# Design review: a minibinder against a YlbF family regulator

The starting design was a 74-residue helical minibinder, modelled against a YlbF family regulator from Eubacteriales.

Starting design: SEEEKKKIIEAIEILAKLAPPLKEKLERLKKVVEKDPEKAKAVLKKLARFMEFPRPQSMDIRKVMKLKRLINAL

Target: MEQSLIDATERYAETIRNTDVYKNYQGQLFLIRQNPEKYQRVNEFRRKNYELQQSDGRDMDERIEALAEELERFREDPVVDDFFRAELAFCRMMQEVNLRVTEAIDFDMEFPL

Predicted structure:
């Protein structure tokens, strides 16, 4: 890969790391990892989410509702809620960044204008 | 079909709630549904993929699963 592109990519990453959204995400990640039981439960929730989304069937409505209610109860803990809010904000920022790069290089995504 | 157009619009509205950065593009996409539903469907599916990278774990699973069901039916 060309050196100029490598250098630009490193500056891009540094810009991301300097955002308030990134810093808040990293701060909340650090805090929740200080409680191994809560962090382990976050990761178990991630696995349940993935498994449910890979599943089929009409009997899935009860599982969907149960998982949604589990998340709502888990987020009553402000440490958990703060972490999930920070993660969402970071993901939304990165999604917008990725979309802007894709559009700027005219990659054929067939977006209507 | 009119039912297909309604499903496309419903999926667009759910995606706009799940992915606010896409909201303006999705509003423009709604205007395409009436005239060219096949193009609107194709673009909707591509925009939904942007929500996957990176994907937040705290998204409302009710909306996520409803969106998946609508897209799979299209």
């Amino acid at each position: 890969m060309e050196q100029s592109l490598i250098d630009a990519t490193e500056r891009y990453a540094e810009t991301i790391r300097n955002t308030d959204v990134y810093k808040n995400y990293q701060g909340q990640l650090f805090l929740i990892r200080q409680n191994p039981e809560k962090y382990q439960r976050v990761n178990e929730f991630r696995r349940k989410n993935y498994e449910l989304q890979q599943s089929d069937g009409r009997d899935m409505d009860e599982r969907i509702e149960a998982l949604a209610e589990e998340l709502e109860r888990f987020r009553e803990d402000p440490v958990v809620d703060d972490f999930f809010r920070a993660e969402l904000a970071f993901c939304r920022m990165m999604q917008e960044v990725n979309l802007r790069v894709t559009e700027a290089i005219d990659f054929d995504m067939e977006f209507p204008l | 079909s009119e039912e297909e157009k309604k499903k496309i619009i419903e999926a667009i509205e759910i995606l706009a709630k799940l992915a606010p950065p896409l909201k303006e593009k999705l509003e423009r996409l709604k205007k395409v549904v009436e005239k060219d539903p096949e193009k609107a469907k194709a673009v909707l599916k591509k925009l939904a993929r942007f929500m996957e990278f990176p994907r937040p774990q705290s998204m409302d699973i009710r909306k996520v699963m409803k969106l998946k069901r609508l897209i799979n039916a299209l």

Binder helices 2 and 3 lay along the target from Arg92 to Glu103 and against its C-terminal tail. The following loop, binder residues 53–58, reached between the target helices bearing Asn49 and Cys91. Helix 4 met target Ile64, Leu67 and Ala68 and their acidic neighbours.

All structures and effects on binding were computed, not measured. Each mutant was made from the best design so far, called the template.

## Mutant 1

Arg55Met/Arg69Lys left predicted binding about the same. Met55 gave up the arginine's hydrogen bond to target Gln53, and Lys69 did not maintain the salt bridge to target Asp61. Neither polar link appeared essential.

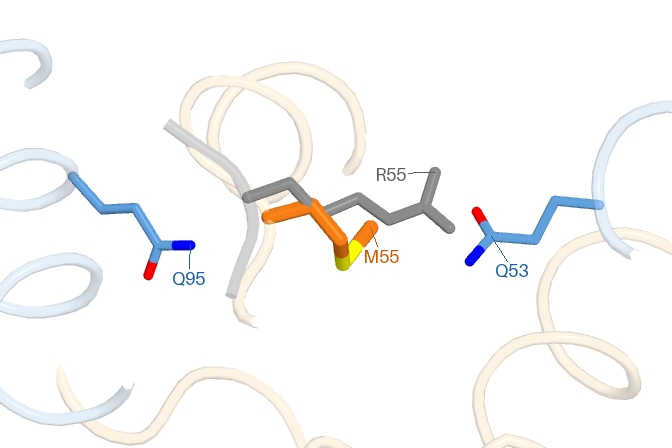
Arg55Met is shown near target Gln53 and Gln95, with the old side chain gray, the new one orange and target residues blue. In every panel, a dashed line is a polar contact in that particular model; some don't hold up in repeat predictions, and the text doesn't count them.

## Mutant 2

Arg28Lys/Ile61Val made little difference to the calculation. Lys28 lost a marginal contact with target Pro112. In helix 4, the smaller Val61 released target Leu52 and Gln53 but kept Leu67 and Ala68, suggesting that this hydrophobic contact was sufficient.

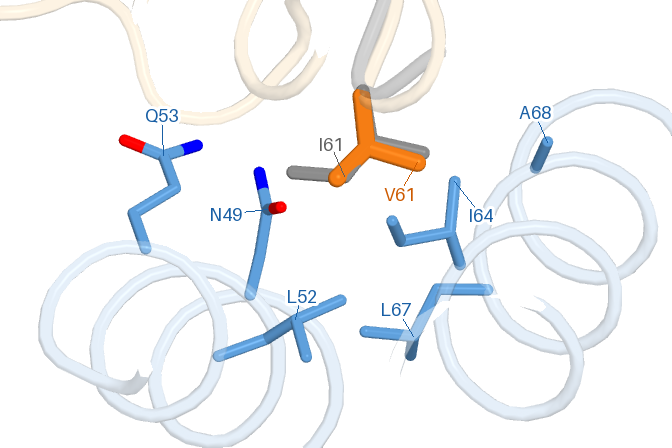
Ile61Val is shown with target Leu52, Gln53, Leu67 and Ala68.

## Mutant 3

Leu29Ile/Phe53Tyr was predicted to impair binding severely. Binder Leu29 had rested against target Pro112, while Phe53 had made a backbone hydrogen bond to target Asn98. The mutant could not be placed reliably, so the contacts did not reveal whether the altered branching or the added hydroxyl was responsible.

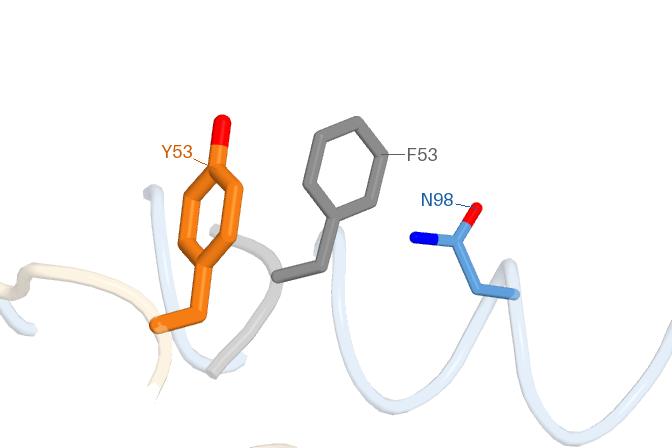
Phe53Tyr is overlaid on the template's pose beside target Asn98.

## Mutant 4

The Arg69Val mutant was predicted to bind more weakly. Arg69 had paired with target Asp61, and with valine the binding arrangement became uncertain. Since mutant 1 had lost that bridge harmlessly, valine's lack of charge or poor fit to a helix seemed a likelier cause.

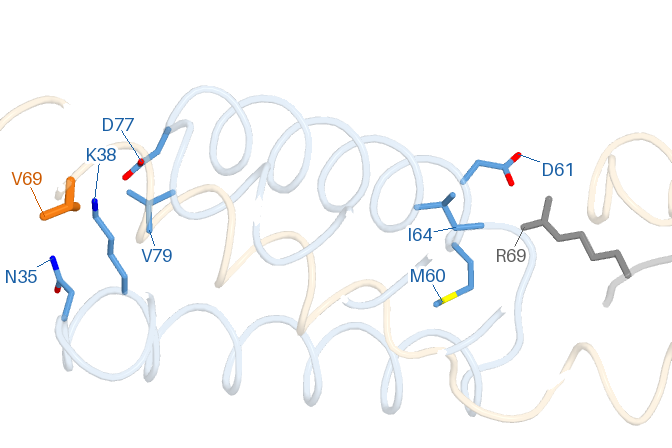
Arg69Val is overlaid on the template's pose near target Met60, Asp61 and Ile64.

## Mutant 5

Pro20Ser had no appreciable effect on predicted binding. At the start of helix 2, proline had leaned on target Arg92, which serine only grazed. A small polar residue was apparently acceptable here.

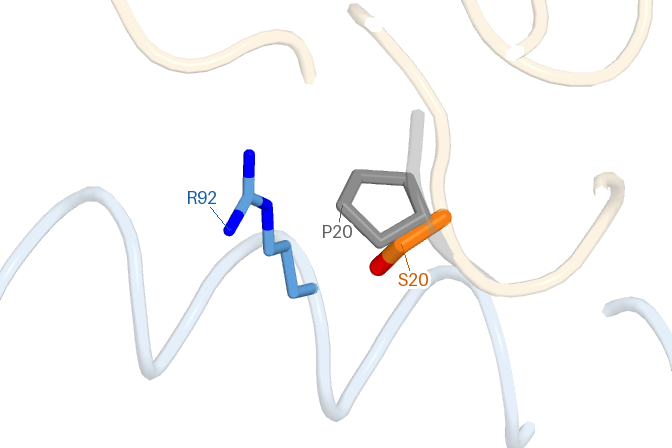
Pro20Ser is shown beside target Arg92.

## Mutant 6

The calculation was indifferent to Pro21Met/Arg62Lys. Met21 kept contact with target Glu96 and also reached Arg92. Lys62 retained the salt bridge to target Glu65 but lost the one to Glu72. The changes may have cancelled, or both may have been minor.

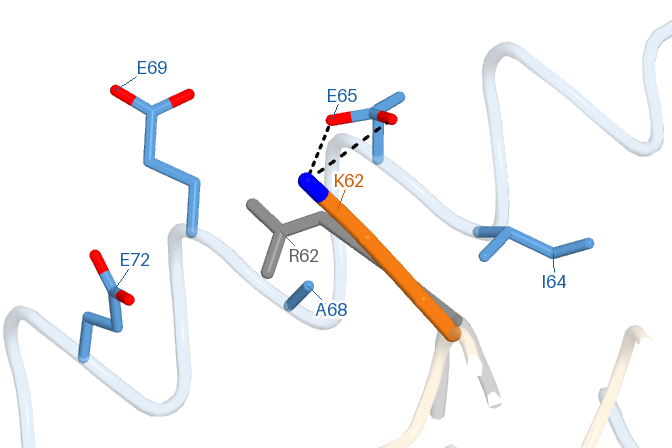
Arg62Lys is shown with target Glu65, Ala68 and Glu72.

## Mutant 7

Lys25Arg/Lys46Trp was predicted to improve binding and became the template. Arg25 preserved the lysine's salt bridge to target Glu103 and its contact with Leu99. In helix 3, Trp46 exchanged a salt bridge to target Glu110 for packing against Thr102 and Met109. Covering nonpolar surface with the broad indole ring plausibly helped, although neither mutation was tested alone. Farther away, binder Ile61 shifted toward target Phe45 and Leu71.

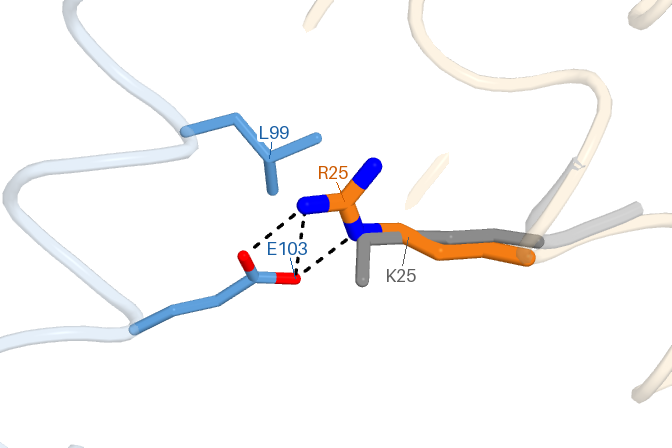
Lys25Arg is shown with target Leu99 and Glu103.

## Mutant 8

With Lys39Gln/Val64Asn, predicted binding was essentially unchanged. Binder residue 39 moved from target Glu110 to Phe111, trading one tail contact for another. Residue 64 only brushed target Gln53 before and after, which may explain why its polarity mattered little.

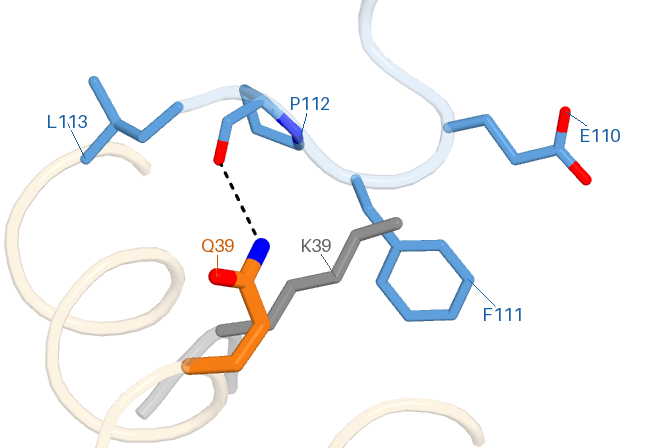
Lys39Gln is shown along the target tail from Glu110 to Leu113.

## Mutant 9

Lys17Gln was neutral in the calculation. This helix 1 lysine had scarcely reached target Arg92, and glutamine made no lasting contact, consistent with a peripheral position.

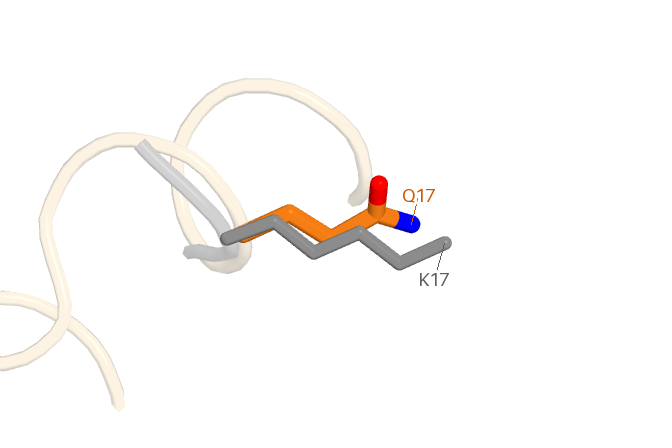
Lys17Gln is shown with no target residue close enough to draw.

## Mutant 10

Ala42Ile/Glu52Gln was predicted to bind about as well as the template. Neither helix 3 position engaged the target consistently before or after, so the added bulk and removed charge apparently had little to act on.

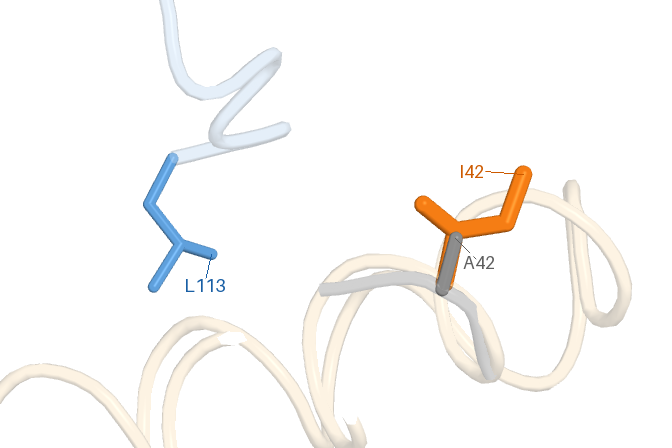
Ala42Ile is shown with target Leu113.

## Mutant 11

The calculation favored Pro21Tyr/Phe50Val, and both mutations were carried forward. Where Pro21 had touched only target Glu96, Tyr21 spread across Arg92, Gln95 and Glu96 and hydrogen-bonded to Gln95. Val50 kept contact with target Leu99, gave up Asn98, and packed against Gln95 in place of a backbone hydrogen bond. Tyrosine's ring and hydroxyl seemed well suited to these long polar side chains, but its contribution could not be separated from valine's.

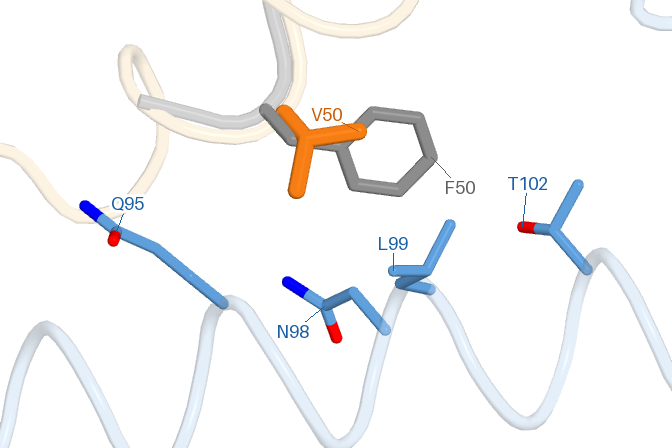
Phe50Val is shown with target Gln95, Asn98, Leu99 and Thr102.

## Mutant 12

Ala42Met/Arg55Gln neither improved nor impaired predicted binding. Met42 skimmed target Glu110, much as alanine had skimmed Phe111. Gln55 preserved the hydrogen bond to target Gln53, suggesting again that this loop position needed no positive charge.

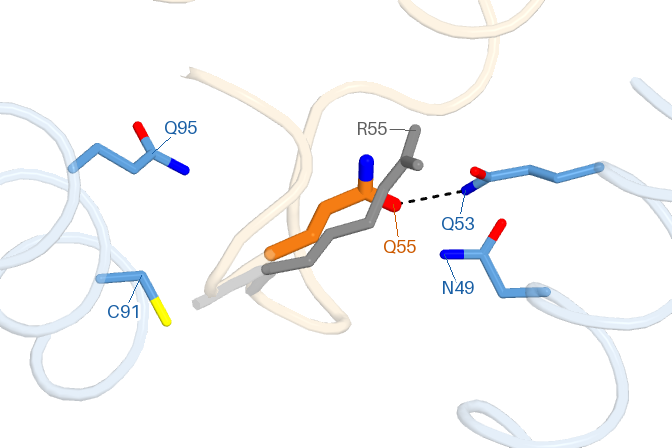
Arg55Gln is shown with target Asn49, Gln53, Cys91 and Gln95.

## Mutant 13

The Leu22Met mutant was predicted to bind more tightly and replaced the template. Leucine in helix 2 had hardly reached target Leu99, whereas methionine settled against it. The longer, flexible side chain probably fitted this hydrophobic spot better. Nearby, binder Arg25 added packing against target Glu103 but approached the like-charged Arg100, and binder Trp46 lost contact with target Leu99 and Thr102.

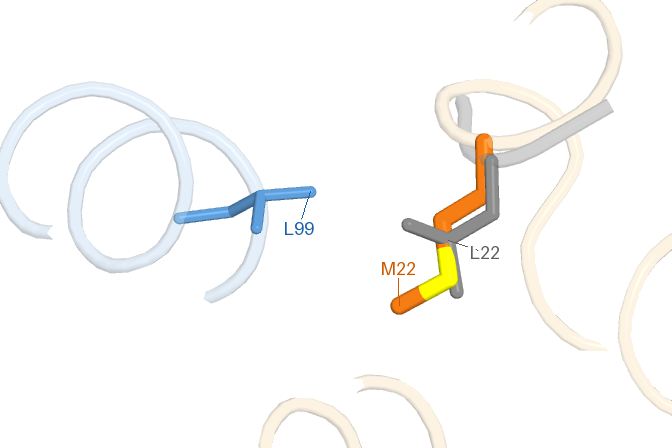
Leu22Met is shown beside target Leu99.

## Mutant 14

Gln57Tyr/Ile61Gln was strongly disfavored by the calculation. Binder Gln57 had lain against target Phe45 and Arg46, with backbone hydrogen bonds to Asn49 and Glu87 and a side-chain bond to Asn49. Tyrosine kept only the backbone bond to Asn49. Gln61 also bonded to target Asn49, abandoning the patch of Phe45, Leu67, Ala68 and Leu71 that isoleucine had covered. Either the disrupted polar network or the lost hydrophobic packing could have been costly.

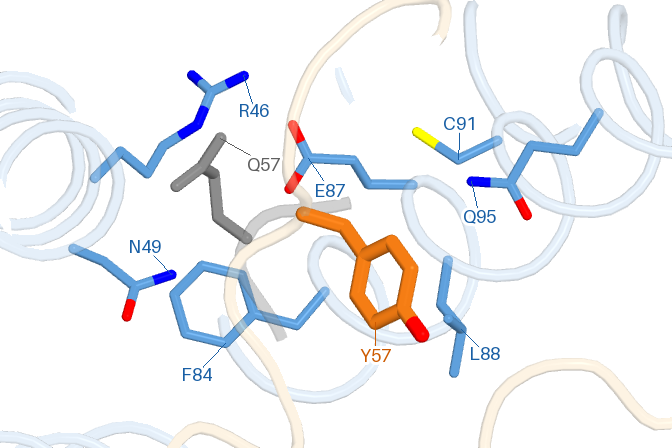
Gln57Tyr is shown with target Arg46, Asn49, Phe84 and Glu87.

## Mutant 15

Pro20Leu was predicted to impair binding. Leucine lost proline's contact with target Arg92, binder Tyr21 also left Arg92, and binder Met22 left target Leu99. Serine had been tolerated on an earlier template, so leucine's bulk may have unsettled the start of helix 2.

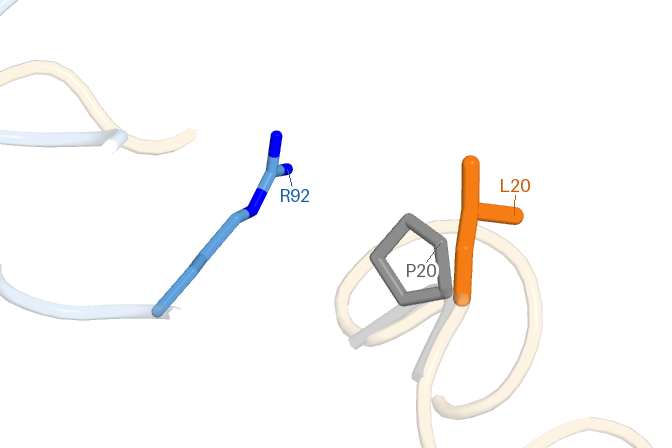
Pro20Leu is shown beside target Arg92.

## Mutant 16

Much weaker binding was predicted for Leu47Glu/Gln57Arg. Binder Leu47 had sat against target Leu99 and Met109, a nonpolar surface that charged glutamate failed to engage. Arg57 gained a salt bridge to target Glu87, but lost the Phe45 contact and the side-chain bond to Asn49, and brought positive charge beside target Arg46. Both mutations were plausible causes.

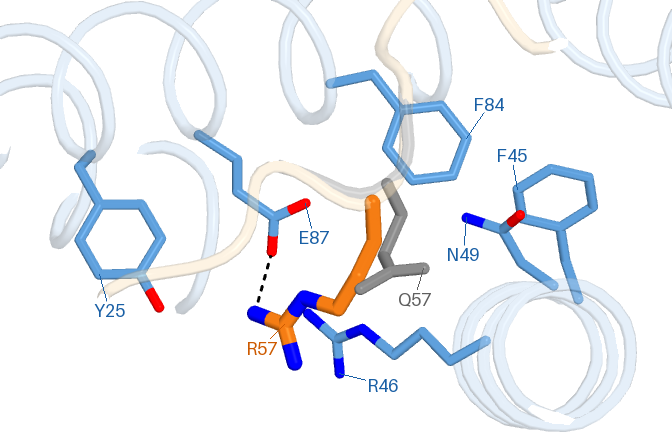
Gln57Arg is shown with target Phe45, Arg46, Asn49 and Glu87.

## Mutant 17

The calculation disfavored Lys39Arg/Pro54Ala. Arg39 reproduced the lysine's packing and salt bridge with target Glu110. Ala54, however, lost proline's packing against target Cys91 and Met94 and its backbone hydrogen bond to Gln95. This pointed to removal of the loop-stiffening ring as the likelier cause, though it was not tested alone.

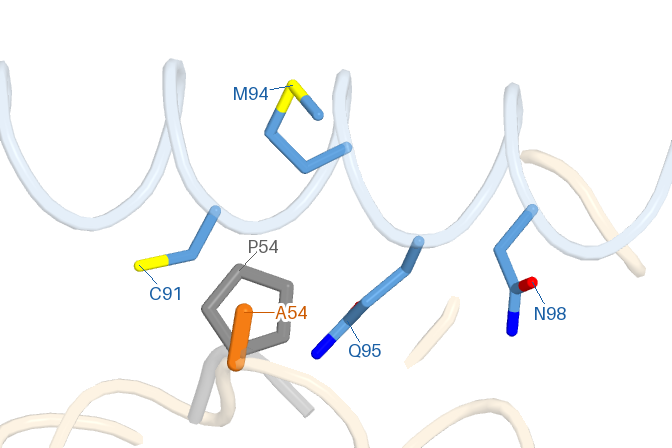
Pro54Ala is shown with target Cys91, Met94, Gln95 and Asn98.

## The final design

Mutant 13 was the best overall, carrying Pro21Tyr/Leu22Met/Lys25Arg/Lys46Trp/Phe50Val. It was predicted to bind far more tightly than the starting design, with a confidently modelled interface.

Final design: SEEEKKKIIEAIEILAKLAPYMKERLERLKKVVEKDPEKAKAVLKWLARVMEFPRPQSMDIRKVMKLKRLINAL

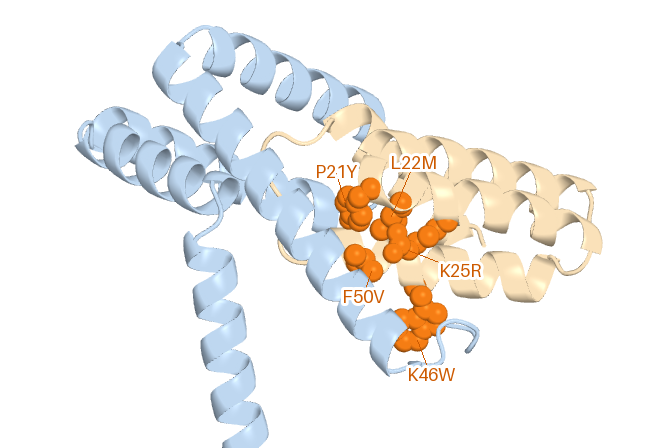
The final complex is shown with the target pale blue, the binder pale orange and side chains that differ from the start as orange spheres.

## What this target wants from a binder

The predicted gains all came from mutations in helices 2 and 3, facing the surface around target Gln95, Leu99 and Met109. The predictions favored a flexible hydrophobic methionine at binder position 22, a hydrogen-bonding aromatic at 21 together with valine at 50, and tryptophan at 46 together with arginine at 25.

They also favored keeping binder Leu47 on the nonpolar surface, Pro54 against target Cys91, Gln57 in its hydrogen-bond network, and a branched hydrophobic residue at 61, although this evidence came from paired mutations. Binder positions 17, 28, 42, 52, 55 and 64 tolerated the substitutions tried.

The predictions argued against leucine at binder position 20, valine at 69 and the Leu29Ile/Phe53Tyr pair. They also weighed heavily against combining a bulky or positive residue at 57 with a polar replacement at the hydrophobic positions 47 or 61.